Scientist: The target is S-adenosylmethionine decarboxylase from Bacteroidota, possibly one domain of it: MYQPGLHLICDCLSEETTQLSDFNACQILLNQLIESEGLSKIGEVYHNFPSGGFTGVVCLTESHISIHTWPEFGRITFDVFLSNYQKVNNQIAHRIYAKLIELFNANVIASHEINR

The starting antibody Fv is: VH: EVQLVESGGGLVQPGGSLRLSCAASGFKLGYKTMNWVRQAPGKGLEWVGEIKSKRKGSTTHYAESVKGRFTISRDDSKNSLYLQMNSLKTEDTAVYYCARMNGAEFPGNILSASFDPWGQGTTVTVSS VL: DIVMTQTPLSLSVTPGQPASISCKSSQSLLNDYGFNALNWVLQKPGQSPQRLIYEASSRSSGVPDRFSGSGSGTDFTLKISRVEAEDVGVYYCMQTYGLITFGQGTKLEIK

Modelled complex:
């Protein structure tokens, strides 16, 4: 029987200029979380822009994580989507969300939780 | 670099008033829930109260021991947090710390929370 | 109010030996999102408090891996695998599930 996945969507502010300008710390964090939480990465794309922001998308076997930063506005948009196919991953999704907030010391402007 | 510096402590007689300040640098204070914590001489830590972030309406909450006597406020233009203490009692004698709440939340719900950083503290002595 | 009970209230430890501190809460600190709202705070002699462990088991930046937090719900433990001289101070557990409350503190000394 199909179990809806959990999709966490966040729009937030950050003053952590170093973390906003280079994907390296974010990539290290997400790789550590994927391994420790028992998730499987299929692929990823990260790109630093000359203006100092970055984009990143991580494709997981049943889900994804995406993040985009704008240091000139002190702004981040990100989402965490984990399916609930063989096990309930909702708490893993919240943990990843919380770790991203922590990395950027972020202040949430808007957030949404969707089951799909 | 994130810092919190308290000031305004001193000696005051019972029934008196005192206003403490907490100056923040390295972050915008209005984006975070801020807390006051105190420590009486030789005693443990005691939460005094909080002021929620601007997004949460800047609402305040207080420990029962100080409710009605203490008021927490914030001045965004000075990036400063204040504790107005009225009707002071000898048991209010303590080192007062401000602390920034970190953590993740959705509207109306706290997922995780911790205090980091803490200020260095300012000493209030209430005695005759 | 959520009551936080620490044991022991005092420890005297030979350098290099392990230490363990228990914290029990009067109600569960595990929220619906799977977070334990339990923190460990260290106050070294003459210093202000500093964050040590958050979410029951996550180390704050710069905290050595000889510190570990564990537990869930109502029972939590802080362990130091090999105590060093710089670890002296008072350790508090603190909950953020409701209105913030602290344990009584555990004073760690070197024997």
């Amino acid at each position: 029987m199909y179990q809806p996945g959990l999709h966490l969507i966040c729009d937030c502010l950050s003053e952590e200029t170093t973390q906003l300008s280079d994907f390296n710390a974010c990539q290290i964090l997400l790789n550590q979380l994927i391994e420790s939480e028992g998730l499987s990465k299929i692929g990823e794309v990260y790109h630093n822009f000359p203006s100092g922001g970055f984009t990143g998308v991580v494709c997981l076997t049943e889900s994804h994580i995406s993040i985009h930063t704008w240091p000139e506005f002190g702004r981040i948009t990100f989402d965490v989507f984990l399916s609930n196919y063989q096990k309930v991953n909702n708490q893993i999704a919240h943990r990843i969300y919380a770790k991203l907030i922590e990395l950027f010391n972020a202040n949430v402007i808007a957030s949404h939780e969707i089951n799909r | 670099e994130v810092q919190l510096v308290e000031s305004g402590g001193g000696l005051v007689q019972p029934g008196g008033s005192l206003r403490l300040s907490c100056a923040a640098s390295g972050f915008k204070l209005g984006y975070k829930t801020m807390n006051w914590v105190r420590q009486a001489p030789g005693k443990g830590l005691e939460w005094v109260g909080e002021i929620k972030s601007k997004r949460k309406g800047s609402t305040t909450h207080y420990a029962e021991s100080v409710k009605g006597r203490f008021t927490i406020s914030r001045d965004d233009s000075k990036n400063s947090l204040y504790l107005q203490m009225n009707s002071l009692k000898t048991e209010d004698t303590a080192v007062y710390y401000c602390a920034r709440m970190n953590g993740a939340e959705f509207p109306g719900n706290i997922l995780s929370a911790s205090f980091d950083p803490w200020g260095q503290g300012t000493t209030v002595t209430v005695s005759s | 109010d959520i009551v936080m009970t620490q044991t022991p209230l005092s420890l005297s430890v030979t350098p290099g030996q392990p230490a363990s501190i228990s914290c029990k809460s009067s109600q569960s600190l595990l929220n619906d999102y799977g977070f334990n709202a339990l923190n460990w705070v260290l106050q070294k002699p003459g210093q202000s408090p500093q964050r040590l462990i958050y979410e029951a088991s996550s180390r704050s930046s710069g905290v050595p891996d000889r510190f570990s937090g564990s537990g869930s719900g109502t029972d939590f433990t802080l362990k130091i695998s090999r105590v060093e001289a710089e670890d002296v101070g008072v350790y508090y557990c603190m909950q953020t599930y409701g209105l913030i409350t602290f344990g009584q503190g555990t004073k760690l000394e070197i024997k």

How does it sit?

Colleague: The structures and binding effects here are all computed, with none measured experimentally. Numbering is sequential along each chain, without an antibody scheme.

VH K28, Y31 and K32 meet the target around E15, N105 and N107. CDR-H3 lies against target L8, Y97, A98 and I101, while VL follows the target helix from H94 to E102.

Scientist: Does VH G26K improve binding, or is it a liability?

Colleague: Neither; it's predicted to be neutral, so the start remains the current lead. Glycine and lysine alike only graze target E15 from this edge of CDR-H1, and no salt bridge forms.

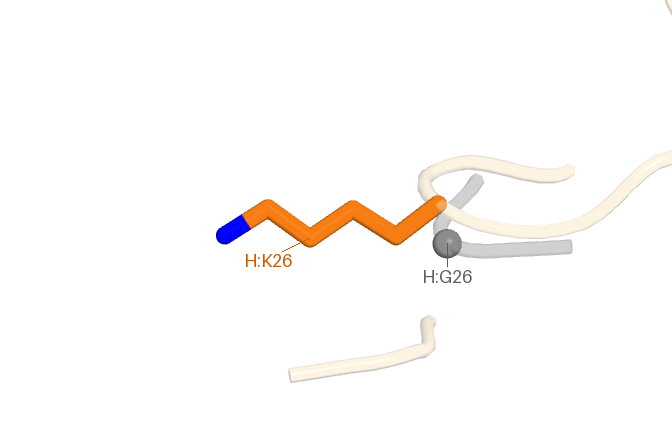
VH G26K, old side chain gray and new orange; target residues, blue in close-ups, are too distant to appear. In every panel, a dashed line is a polar contact in that particular model; the description keeps to bonds found in a majority of the models.

Scientist: Would VH G103I disrupt binding?

Colleague: No, it greatly enhances predicted binding and becomes the current lead. Either CDR-H3 residue only skims target I101, so direct contact doesn't explain it. Elsewhere, VH K32 gains a hydrogen bond to the target's N105 backbone and VH E105 meets target V108, while some other contacts lapse. Replacing flexible glycine may steady the loop.

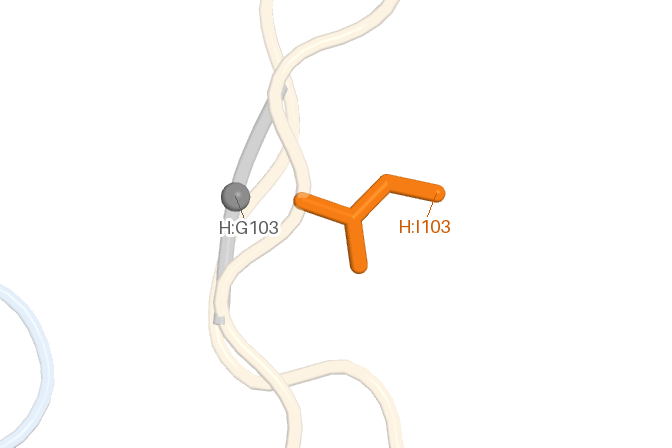
VH G103I, with no target residue close enough to draw.

Scientist: Is VL F35N an improvement over the current lead?

Colleague: No, it's a large predicted step backward. The CDR-L1 phenylalanine rests against target H94, R95 and A98, whereas asparagine can't be placed reliably. A small polar group probably cannot replace that ring on the helix.

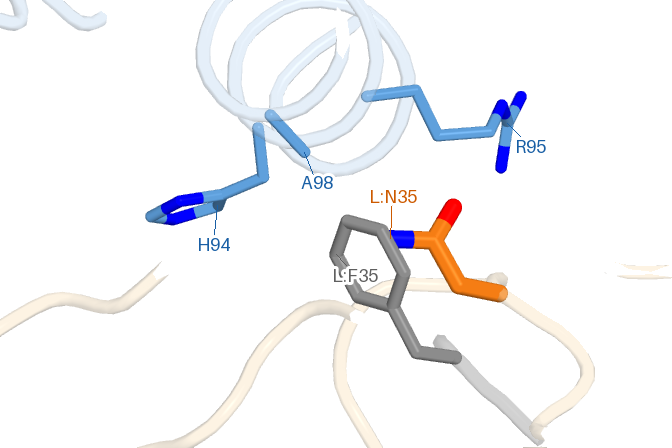
VL F35N with target H94, R95 and A98.

Scientist: Does VH I103F help binding, or is it a liability?

Colleague: It's a predicted liability, so isoleucine stays. Both residues scarcely reach target I101, leaving the difference unexplained by contacts. Perhaps β-branched isoleucine shapes the loop better than a bulky ring.

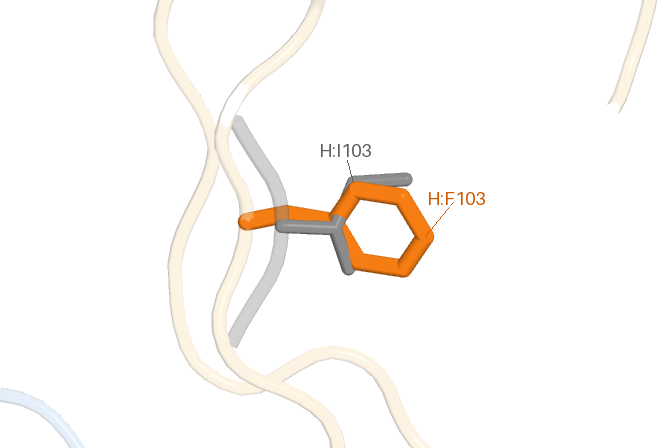
VH I103F, with no target residue within drawing range.

Scientist: Would VL Y33F disrupt binding?

Colleague: No, modelled binding looks undisturbed, and the current lead stands. Either ring in CDR-L1 leans on target H94, suggesting the hydroxyl is dispensable.

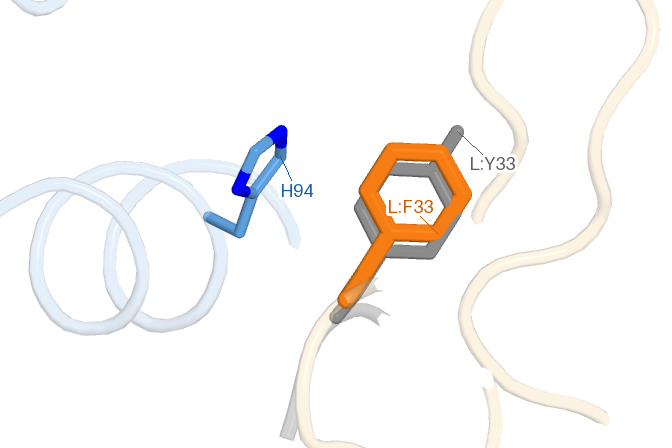
VL Y33F with target H94.

Scientist: Is the VH F106L candidate an improvement?

Colleague: Yes, a predicted improvement, and it's carried forward. In CDR-H3, phenylalanine spans target L8, Y97, S111, H112 and E113; leucine keeps just L8 and Y97. VH L111 also leaves target H94. A compact side chain may fit the hydrophobic patch without crowding the polar strand residues.

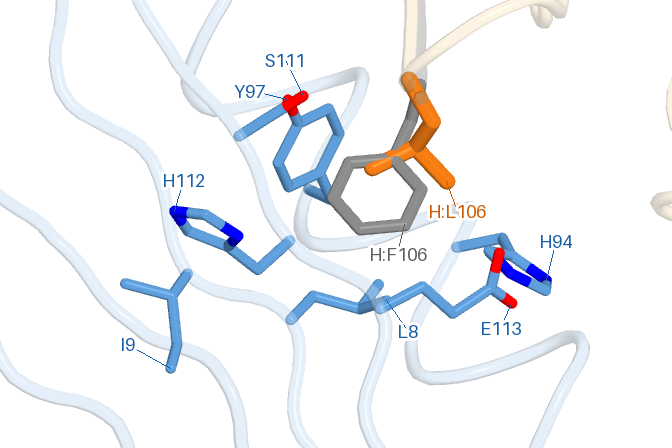
VH F106L with target residues including L8, Y97, S111, H112 and E113.

Scientist: Does VH K28T improve binding, or hinder it?

Colleague: It improves computed binding and joins the current lead. Both CDR-H1 residues hydrogen-bond to target E15 through their backbone. Lysine's side chain merely lies against the glutamate, despite its opposite charge, while threonine adds a hydrogen bond. Its short reach seems to position the hydroxyl well.

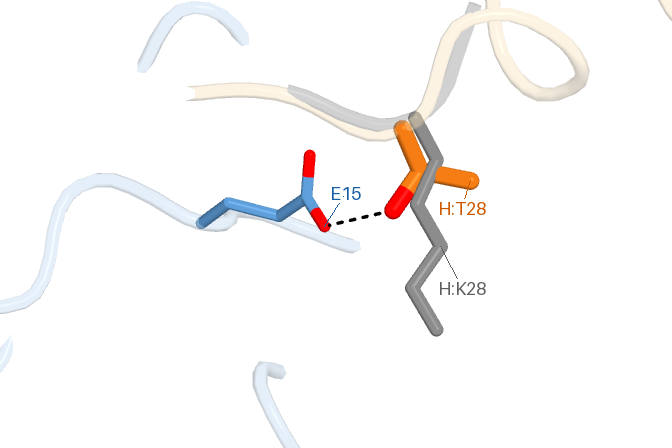
VH K28T with target E15.

Scientist: Would VH T28I disrupt binding?

Colleague: Yes, predicted binding suffers, so threonine stays. Isoleucine keeps the backbone bond to target E15 but trades the side-chain bond for simple contact, and VH Y31 shifts from target E15 to N107. Since isoleucine is also β-branched, the hydroxyl is probably what matters.

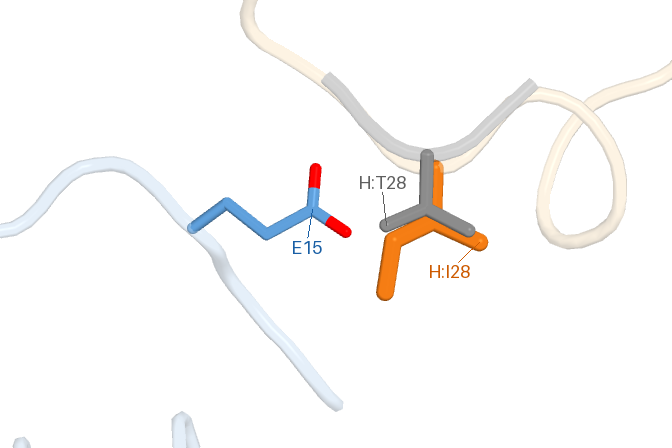
VH T28I with target E15.

Scientist: Is VH K32S + VL F35W an improvement over the current lead?

Colleague: No, it's modelled as a large step backward. Serine keeps a hydrogen bond to target N107 but loses lysine's bonds to N105. Tryptophan retains target R95 while giving up H94 and A98. New contacts elsewhere, including VL Y33 bonding to target E113, don't compensate. Either substitution, or both, could be responsible.

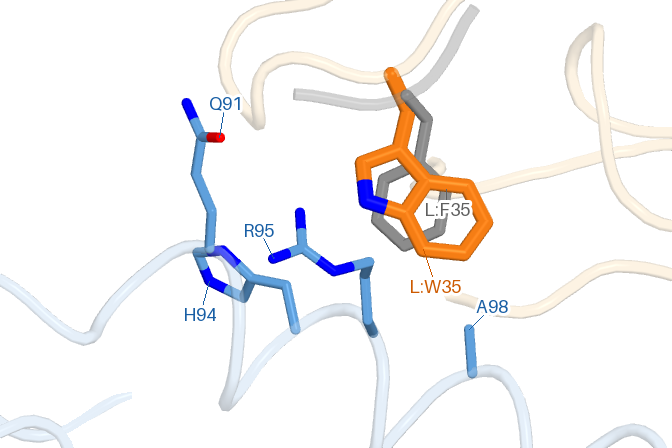
VL F35W with target Q91, H94, R95 and A98.

Scientist: Does VH K32Q improve binding, or is it a liability?

Colleague: It's an expected liability and isn't kept. From CDR-H1, lysine hydrogen-bonds to target N105, its backbone, and N107. Glutamine only brushes N105, although VH Y31 gains a backbone bond to target N107. Lysine's long reach and ammonium group appear suited to these carbonyl oxygens.

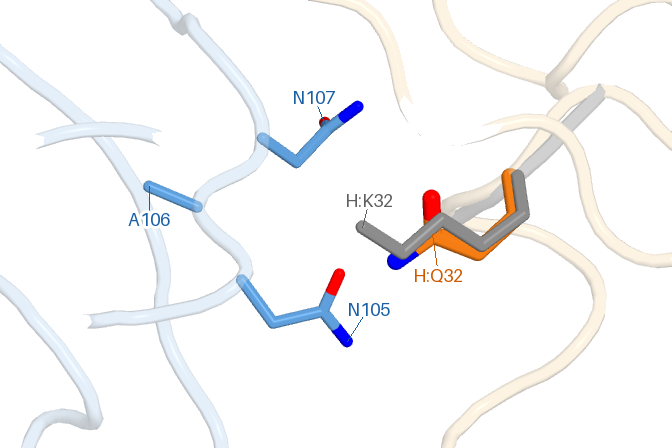
VH K32Q with target N105, A106 and N107.

Scientist: Would VH Y31L + VH E105I disrupt binding?

Colleague: Yes, computed binding weakens, and neither is kept. In CDR-H1, leucine loosens tyrosine's contact with target E15. In CDR-H3, isoleucine preserves glutamate's backbone bond to target Y97 and its contact with V108, but removes a charge. This candidate alone can't separate their effects.

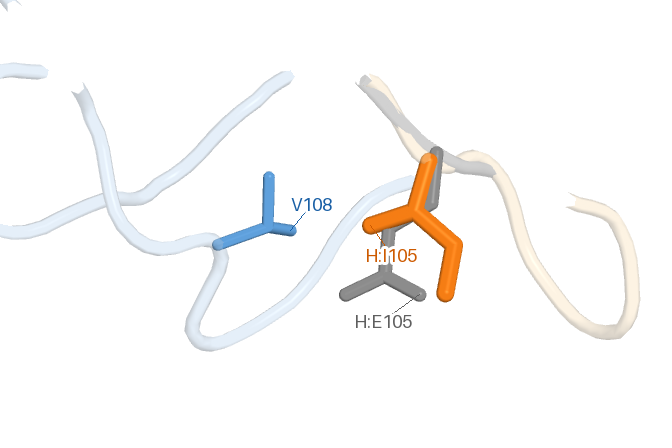
VH E105I with target V108.

Scientist: Is VL Y54Q an improvement?

Colleague: No, it's predicted to be on par, so tyrosine stays. This framework residue loses its hydrogen bond to target K99 and most of its contact with E102, and VL R51 loses its salt bridge to target E102. The contacts don't explain why that is tolerated, though exposed polar pairs often contribute little because water competes.

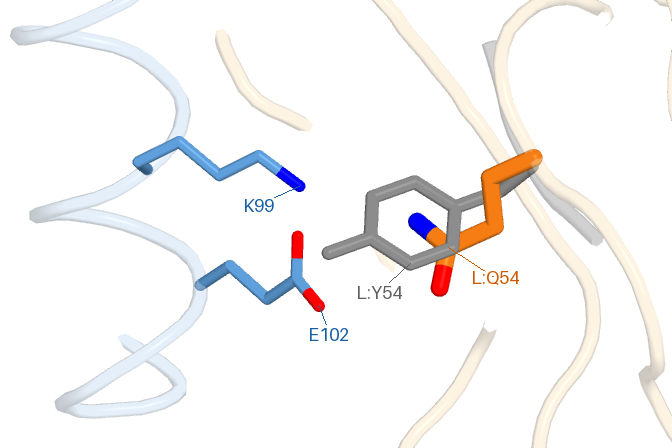
VL Y54Q with target K99 and E102.

Scientist: Does VH F27Y help binding, or hurt it?

Colleague: Neither; the prediction is neutral, and the current lead holds. Both rings sit in CDR-H1 at the fringe of target E15, and the hydroxyl finds no target partner.

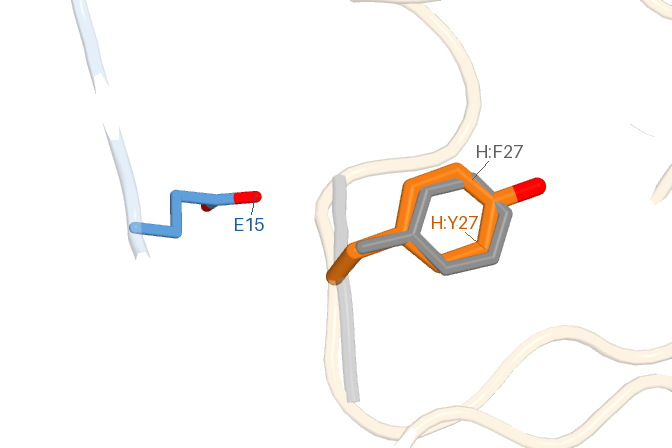
VH F27Y with target E15.

Scientist: Would VH L106W disrupt binding?

Colleague: Yes, modelled binding is weaker, so leucine stays. Tryptophan keeps target L8 and Y97 and spreads onto H94, S111, H112 and E113, even hydrogen-bonding to E113. However, VH K32 no longer rests against target N107, VH E105 leaves target V108, and VL Y54 loses its bond to target K99. Bulk here may unsettle the wider interface, consistent with phenylalanine also trailing leucine.

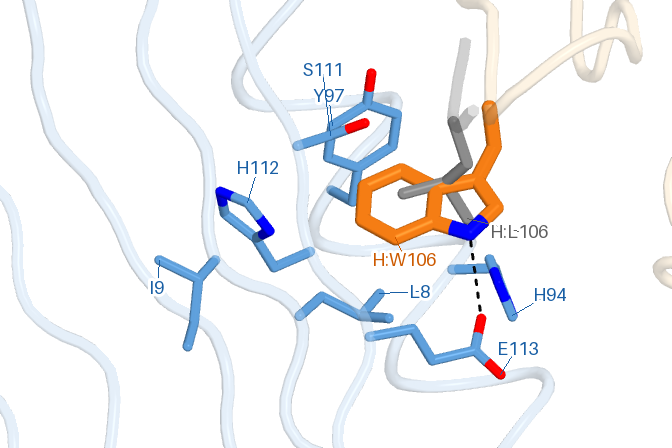
VH L106W with target residues including L8, H94, Y97 and E113.

Scientist: Is VH F27N an improvement over the current lead?

Colleague: No, it's computed to be on par and isn't adopted. Asparagine stays as marginal to target E15 as phenylalanine. VH Y31 picks up target N107 and VH R100 bonds to target N105, without evident benefit.

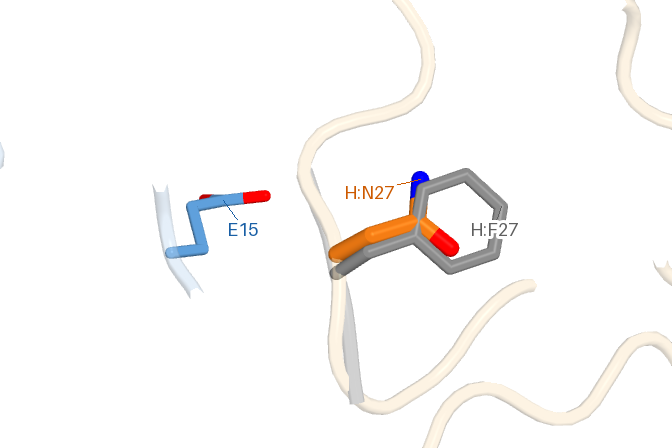
VH F27N with target E15.

Scientist: Does VH Y31L alone improve binding, or is it a liability?

Colleague: Neither; it's predicted to be neutral, and tyrosine stays. Firm contact with target E15 gives way to glancing contact with L13, E15 and N107. That implicates VH E105I in the earlier pair's decline, alone or in combination, perhaps through the lost charge.

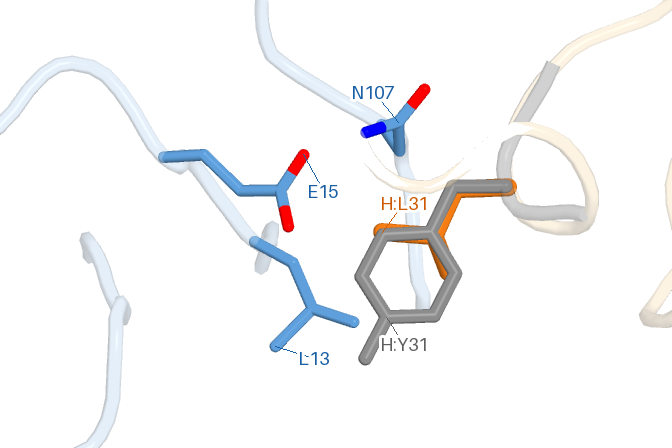
VH Y31L with target L13, E15 and N107.

Scientist: Would VH P107A + VL G34H disrupt binding?

Colleague: No, it enhances predicted binding and becomes the current lead. In CDR-H3, proline rests against target S111, whereas alanine makes a backbone hydrogen bond to it, plausibly using the amide hydrogen proline lacks. In CDR-L1, glycine hardly reaches target Q91, while histidine lies against it and hydrogen-bonds. Neither substitution can be credited separately.

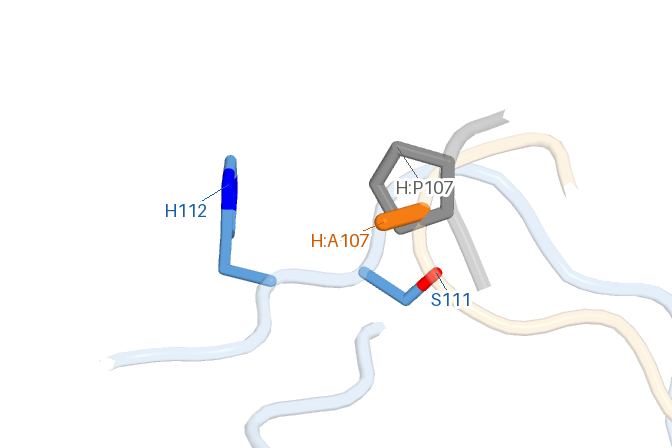
VH P107A with target S111 and H112.

Scientist: Which candidate is best overall?

Colleague: The one carrying VH K28T + G103I + F106L + P107A with VL G34H. It has a confidently modelled interface and is predicted to bind far better than the start: VH: EVQLVESGGGLVQPGGSLRLSCAASGFTLGYKTMNWVRQAPGKGLEWVGEIKSKRKGSTTHYAESVKGRFTISRDDSKNSLYLQMNSLKTEDTAVYYCARMNIAELAGNILSASFDPWGQGTTVTVSS VL: DIVMTQTPLSLSVTPGQPASISCKSSQSLLNDYHFNALNWVLQKPGQSPQRLIYEASSRSSGVPDRFSGSGSGTDFTLKISRVEAEDVGVYYCMQTYGLITFGQGTKLEIK

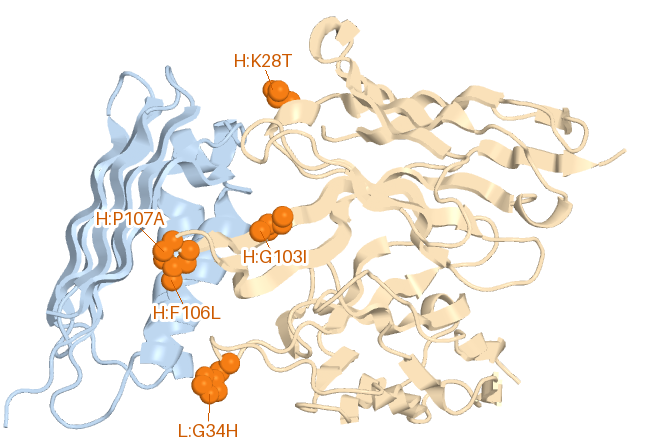
The final complex, target pale blue and binder pale orange, with side chains that differ from the start as orange spheres.

Scientist: So what does this target want from a binder?

Colleague: Along the target helix, the predictions favor phenylalanine at VL 35 against H94, R95 and A98, with either tyrosine or phenylalanine at VL 33. Target L8 and Y97 suit a medium hydrophobic side chain, leucine, at VH 106.

The polar sites favor well-placed hydrogen-bond donors: threonine at VH 28 for target E15, and lysine at VH 32 for target N105 and N107. Alanine at VH 107 and histidine at VL 34 are favored as a pair, engaging target S111 and Q91. Isoleucine is preferred at VH 103 despite scant contact, and glutamate is probably worth keeping at VH 105.

VH 26, 27 and 31 and VL 54 tolerate the substitutions tried without gaining from them. The predictions argue against aromatic bulk at VH 106, glycine or phenylalanine at VH 103, a small polar residue at VL 35, shortening VH K32, and removing the hydroxyl at VH 28.